This site asks a nanobody to cover the nonpolar side chains of several helices while satisfying the charged and polar groups among them. The target is a DUF721 domain-containing protein from unclassified Acidobacteriota. Every structure and outcome here comes from computational prediction, not experiment.

Target: MIPIHDVLPTALAGLLRNAPLTPEKVAFAWRLAVGPATARATTVDLRDGVLHVRGKDAAWCREIERSAAEIRHRLNTSLGASLIRFISVEMQ

Starting nanobody: QLQLVESGGGLVQAGGSMRLSCAASGTFIADVMGWHRQAPGKQRELVAKILGFLIHQDDSVKGRFTISRDNTKNTVYLQMNSLKVEDTAVYYCAASDIDSDYPDYWGQGTQVTVSS

The predicted pose of the binder on its target:
Amino acid sequence: MIPIHDVLPTALAGLLRNAPLTPEKVAFAWRLAVGPATARATTVDLRDGVLHVRGKDAAWCREIERSAAEIRHRLNTSLGASLIRFISVEMQ
Amino acid sequence: QLQLVESGGGLVQAGGSMRLSCAASGTFIADVMGWHRQAPGKQRELVAKILGFLIHQDDSVKGRFTISRDNTKNTVYLQMNSLKVEDTAVYYCAASDIDSDYPDYWGQGTQVTVSS
């Protein structure tokens, strides 16, 4: 249930899935999954199937944790594979 | 600047439902929108706020209130179900930057009164 202006066009989804797995690809997928404002306020690092998210706001960090299953689904869908097993959220 | 205008308040019996709307107009779209409320003699308190699909809400309203946002109309809604007398308050629409601890913009408020 993503707002219409946040929907990834089919052509862009294909390009994202086929691009090499880089920190930039992970960051781009993150921005698509959580939106530009949330992405601006967080940083991400994918290591060994765990996406490490660091945020500045405790309330939104808690809500990211509570939404982790949905976010992980969005990320793995955008990335075209089950690359992310778990999302770990930390305060910075 | 951003202007916020609430509508939909009024009188309702306990157990009833009500939907508040807040239309935003101005030069930008705020990161976070939400609802606060203030009962007589009490401090204004957060009810719920929304950032994209992320929702944060006060425990006292979980399961009863639902916040949603329509960015095409720049409008945020609060669906209030199973209303209780203690929900009686002035409800304020609020908007902020993601980095703000407190809302930067406020509406004028709409009265919600729940009778027993």

Numbering is sequential along each chain, not by an antibody scheme, and substitutions are always in the binder. Initially, binder V32, K49, L51, L54 and H56 surround target W60. Binder F53 rests against target I71 and R74, and binder D31 forms a salt bridge with target R40.

## Round 1

L54->N + D97->S + I98->L is predicted to bind far worse than the start, with no reliable pose. Binder L54, in CDR2, had covered target W60 and I64. Polar asparagine may suit that surface poorly, though the two CDR3 substitutions could contribute.

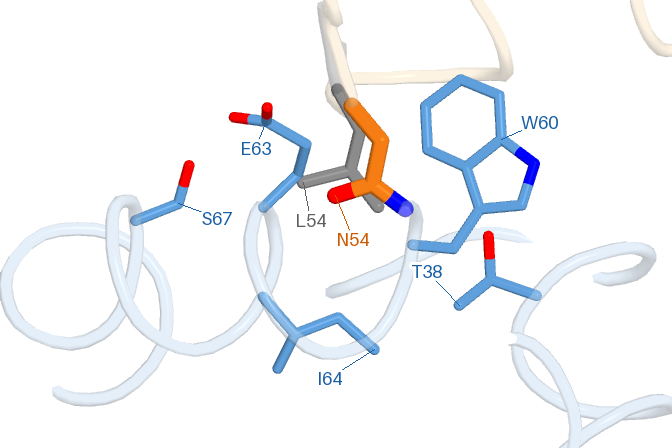
L54->N overlaid on the earlier pose, with the old side chain gray, the new one orange and target residues, including W60 and I64, blue. Each close-up shows one of several predicted models, with close polar atoms joined by dashes; the text follows the consensus of the predictions, so the two can differ.

## Round 2

With L51->E + H56->I + D97->P, computed binding goes up, giving a new running best. The pose shifts, and binder position 51 leaves target W60 to hydrogen-bond with the T38 side chain and the backbone of A37 and T38. These residues lie in a helix's first turn, where free backbone NH groups welcome a carboxylate.

Binder I56 gives up histidine's hydrogen bond to target E63 and lies against A59 and W60. Binder position 97 still only grazes target R40. No single substitution can take the credit.

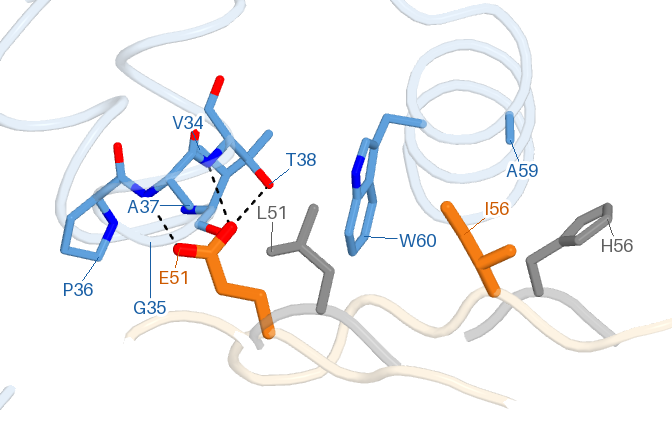
L51->E + H56->I near target A37, T38, A59 and W60.

## Round 3

D31->M + L54->R + I98->Q is expected to reduce affinity sharply, and the model cannot place the binder reliably. Methionine cannot keep the salt bridge to target R40, and arginine brings charge to where leucine touched target V34 and W60. Either could be costly.

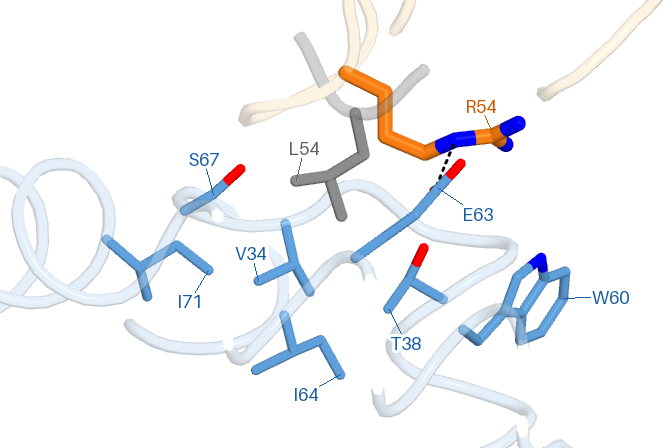
L54->R amid target V34, W60 and E63.

## Round 4

I56->P + I98->V + D99->Y makes binding far less likely, by the model. No dependable pose emerges. Of these positions, only 56 had substantial contacts, with target A59 and W60, and proline there might distort CDR2.

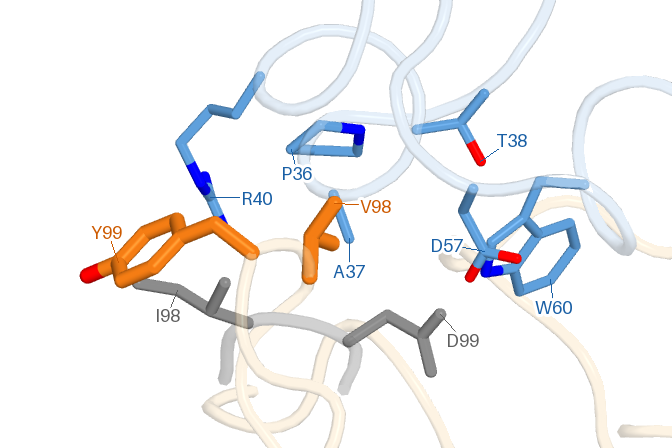
I98->V + D99->Y overlaid on the earlier pose, with target A37, R40 and D57.

## Round 5

Computed binding falls steeply with A30->P + E51->L + I56->H, leaving the pose uncertain. Restoring two starting residues removes the carboxylate at the target's helix tip. Binder A30 had no lasting contact, but proline could also reshape CDR1.

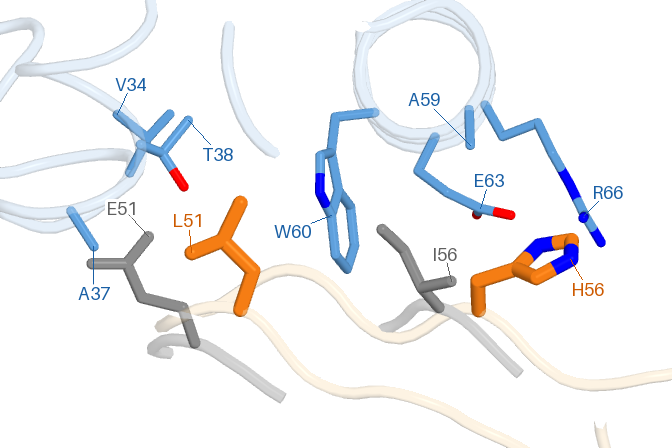
E51->L + I56->H near target T38, W60 and E63.

## Round 6

L54->I + I55->L + P97->T is predicted to diminish binding greatly, and yields no trustworthy pose. Binder L54 had fitted among target V34, T38, W60 and E63, while the backbone of binder I55 hydrogen-bonded to that glutamate. Both swaps preserve hydrophobicity, so shape may matter, although losing the CDR3 proline complicates the reading.

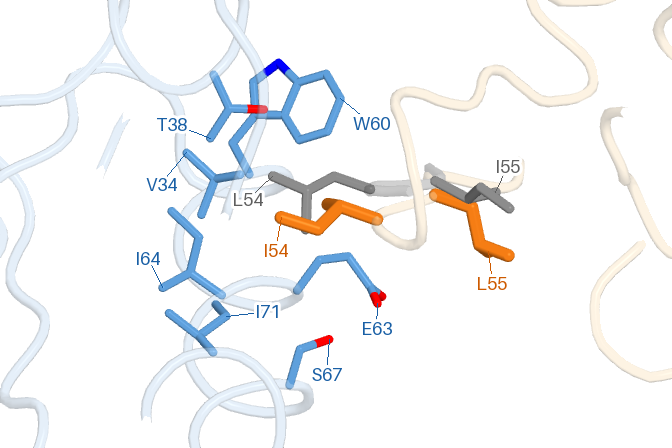
L54->I + I55->L beside target W60, E63 and I64.

## Round 7

E51->A is predicted to bind worse. Alanine touches target W60 but loses the hydrogen bonds to A37 and T38. This lone substitution suggests that the glutamate's polar contacts are worth more than a small nonpolar one.

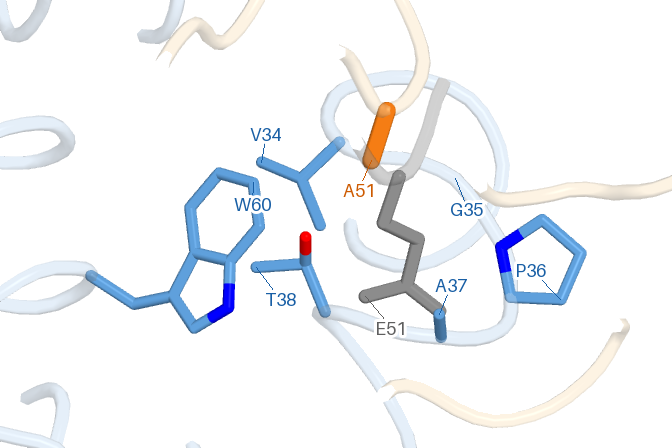
E51->A with target A37, T38 and W60.

## Round 8

For K49->R + F53->S + L54->S, expected affinity drops heavily, and no pose is convincing. Binder F53 had spanned target S67, E70, I71 and R74, while binder K49 and L54 met target W60. Two small serines probably leave much of this surface uncovered.

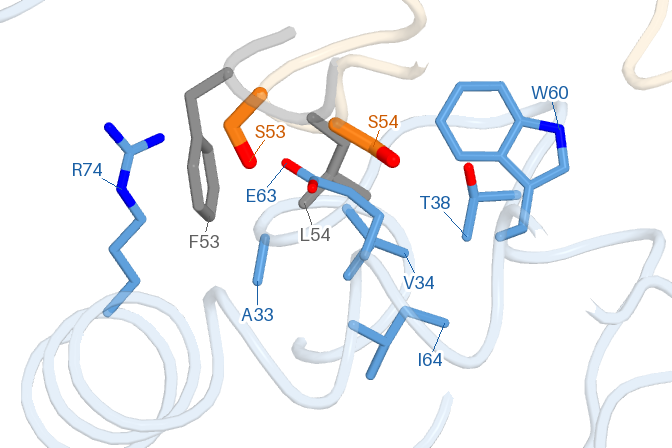
F53->S + L54->S overlaid on the earlier pose, near target V34, W60 and R74.

## Round 9

E51->L + G52->D + I98->V is predicted to boost binding, and replaces the round 2 design as the running best. In a shifted pose, binder D52 takes over the hydrogen bonds to target A37 and T38, where glycine had made no steady contact. Binder L51 now lies against target A37, T38 and W60, and binder V98 reaches target A41.

The likely advantage is having both the carboxylate and the nonpolar cover, though the three contributions are not separated.

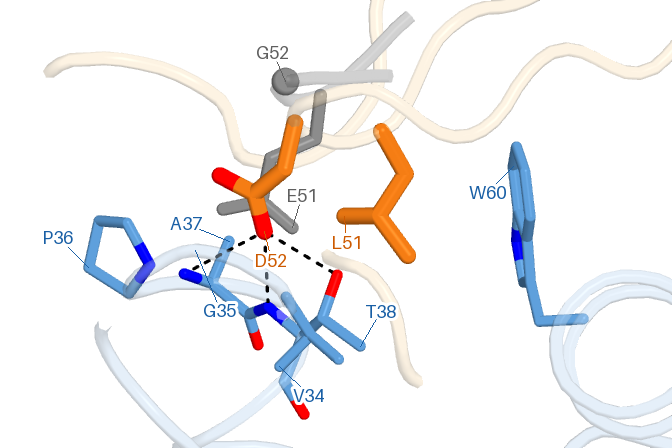
E51->L + G52->D beside target G35, A37, T38 and W60.

## Round 10

D31->K + F53->V + I56->K is far less likely to bind, by the model, which finds no reliable pose. Lysine 31 would face target R40 with a like charge, and valine lacks the ring that touched target V34, S67, I71 and R74. Position 56 also turns from nonpolar to charged, so the cause is unresolved.

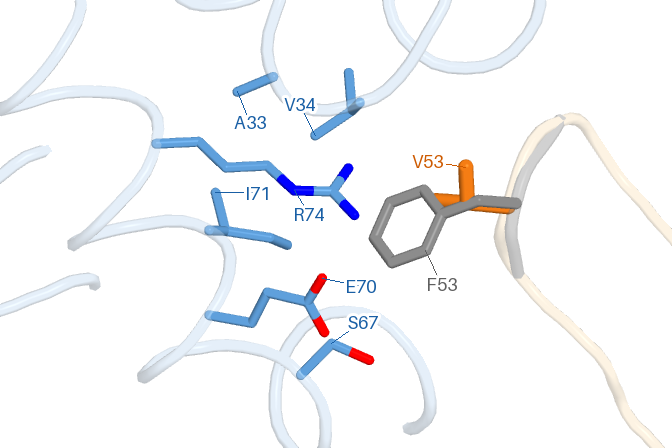
F53->V overlaid on the earlier pose, near target V34, I71 and R74.

## Round 11

V32->M sends computed binding far down. Valine in CDR1 sat against target W60, whereas methionine only brushes it. A compact side chain seems to fit here better than a long, flexible one.

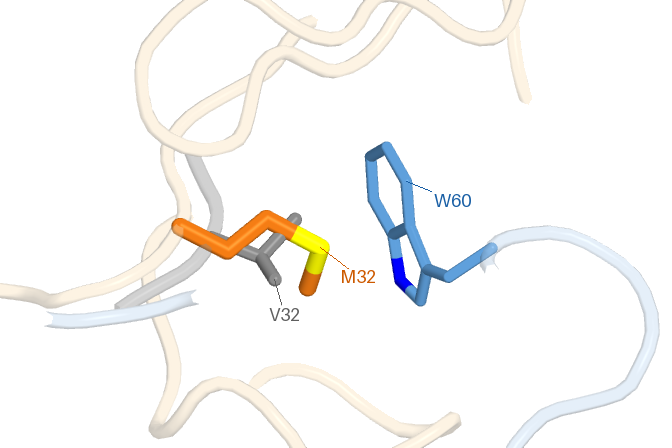
V32->M beside target W60.

## Round 12

L54->I alone is expected to reduce affinity greatly, with no dependable pose. Leucine had contacted target W60 and E63. Isoleucine is equally large but branches nearer the backbone, which points to a strict shape requirement and could account for round 6.

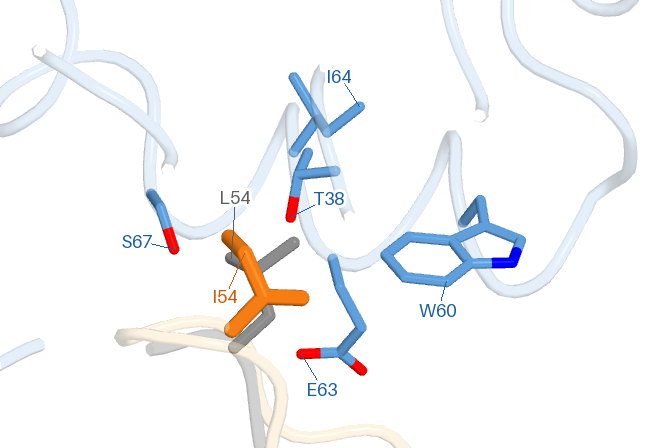
L54->I among target W60, E63 and I64.

## Round 13

D52->W is predicted to bind much worse, and its placement is uncertain. Tryptophan is bulky and cannot accept hydrogen bonds from target A37 and T38 as aspartate does. Both differences plausibly matter.

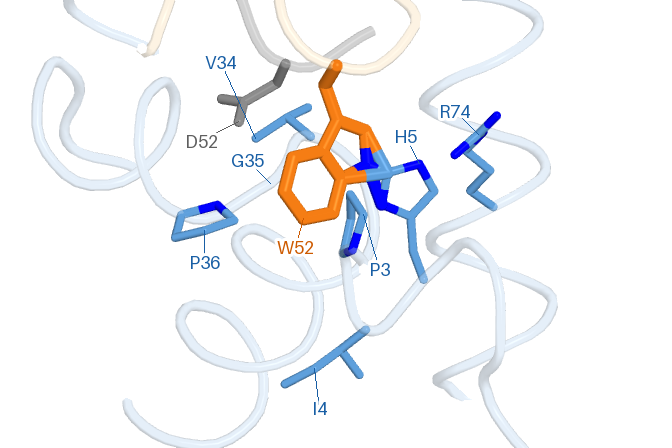
D52->W with target I4, V34, G35 and P36.

## Round 14

With L51->F + D52->V + F53->L, computed binding plunges and no clear pose remains. The carboxylate at the target's helix tip disappears again, while both nonpolar neighbours change size. Any of these could contribute.

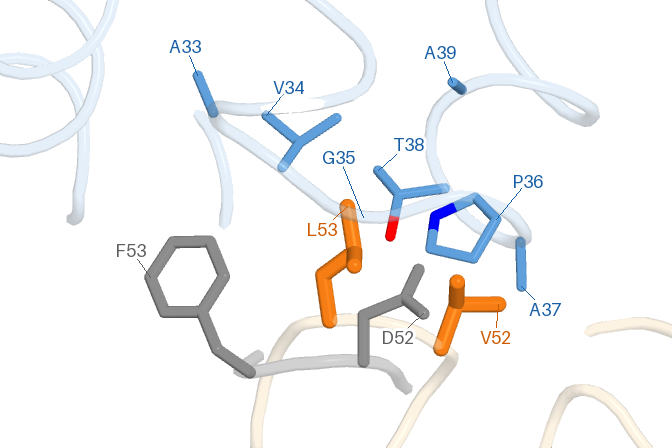
D52->V + F53->L overlaid on the earlier pose, near target V34, A37 and T38.

## Round 15

I29->E is expected to enhance affinity, and is carried into the running best. Neither residue at this CDR1 position makes a lasting target contact. Binder L54 gains contact with target I64, but the contacts do not explain how the substitution helps.

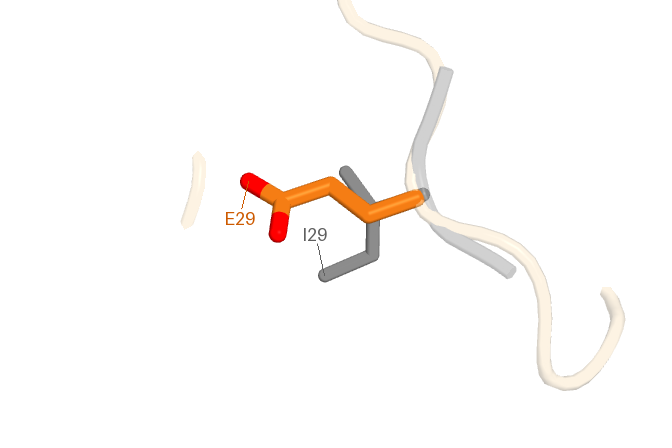
I29->E, with no target residue close enough to draw.

## Round 16

I56->K is predicted to diminish binding. Isoleucine lay against target A59, W60 and E63, while lysine merely skims the last two. Any attraction to the glutamate apparently fails to repay the lost packing.

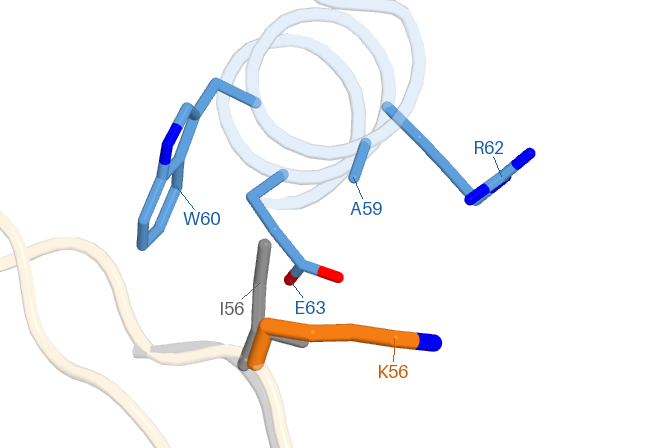
I56->K near target A59, W60 and E63.

## What the target wants

The best design overall comes from round 15. It carries I29->E + G52->D + H56->I + D97->P + I98->V and is predicted to bind far better than the start, with a confidently modelled interface.

Final nanobody: QLQLVESGGGLVQAGGSMRLSCAASGTFEADVMGWHRQAPGKQRELVAKILDFLIIQDDSVKGRFTISRDNTKNTVYLQMNSLKVEDTAVYYCAASPVDSDYPDYWGQGTQVTVSS

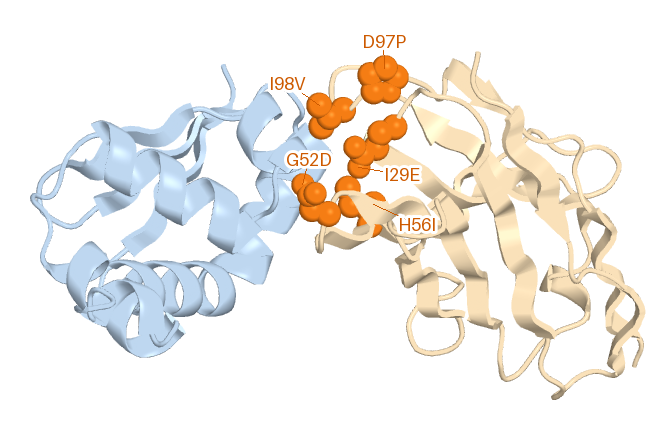
The final complex, with the target pale blue, the binder pale orange and side chains that differ from the start as orange spheres.

The predictions favor an interface carried mainly by CDR2. Around target W60, they favor closely fitted nonpolar binder residues: valine at 32, leucine at 54 and isoleucine at 56, accompanied by L51 and K49. They also favor a carboxylate at the helix tip formed by target A37 and T38, supplied in the best design by binder D52.

Binder F53 against target I71 and R74, D31 paired with target R40, and V98 on target A41 look worth keeping, though none is varied alone. Glutamate at binder position 29 is favored for unclear reasons.

The predictions argue against removing the carboxylate, putting methionine at 32, altering the branching at 54 or placing lysine at 56. At this site, matching hydrophobicity appears insufficient unless the shape also matches.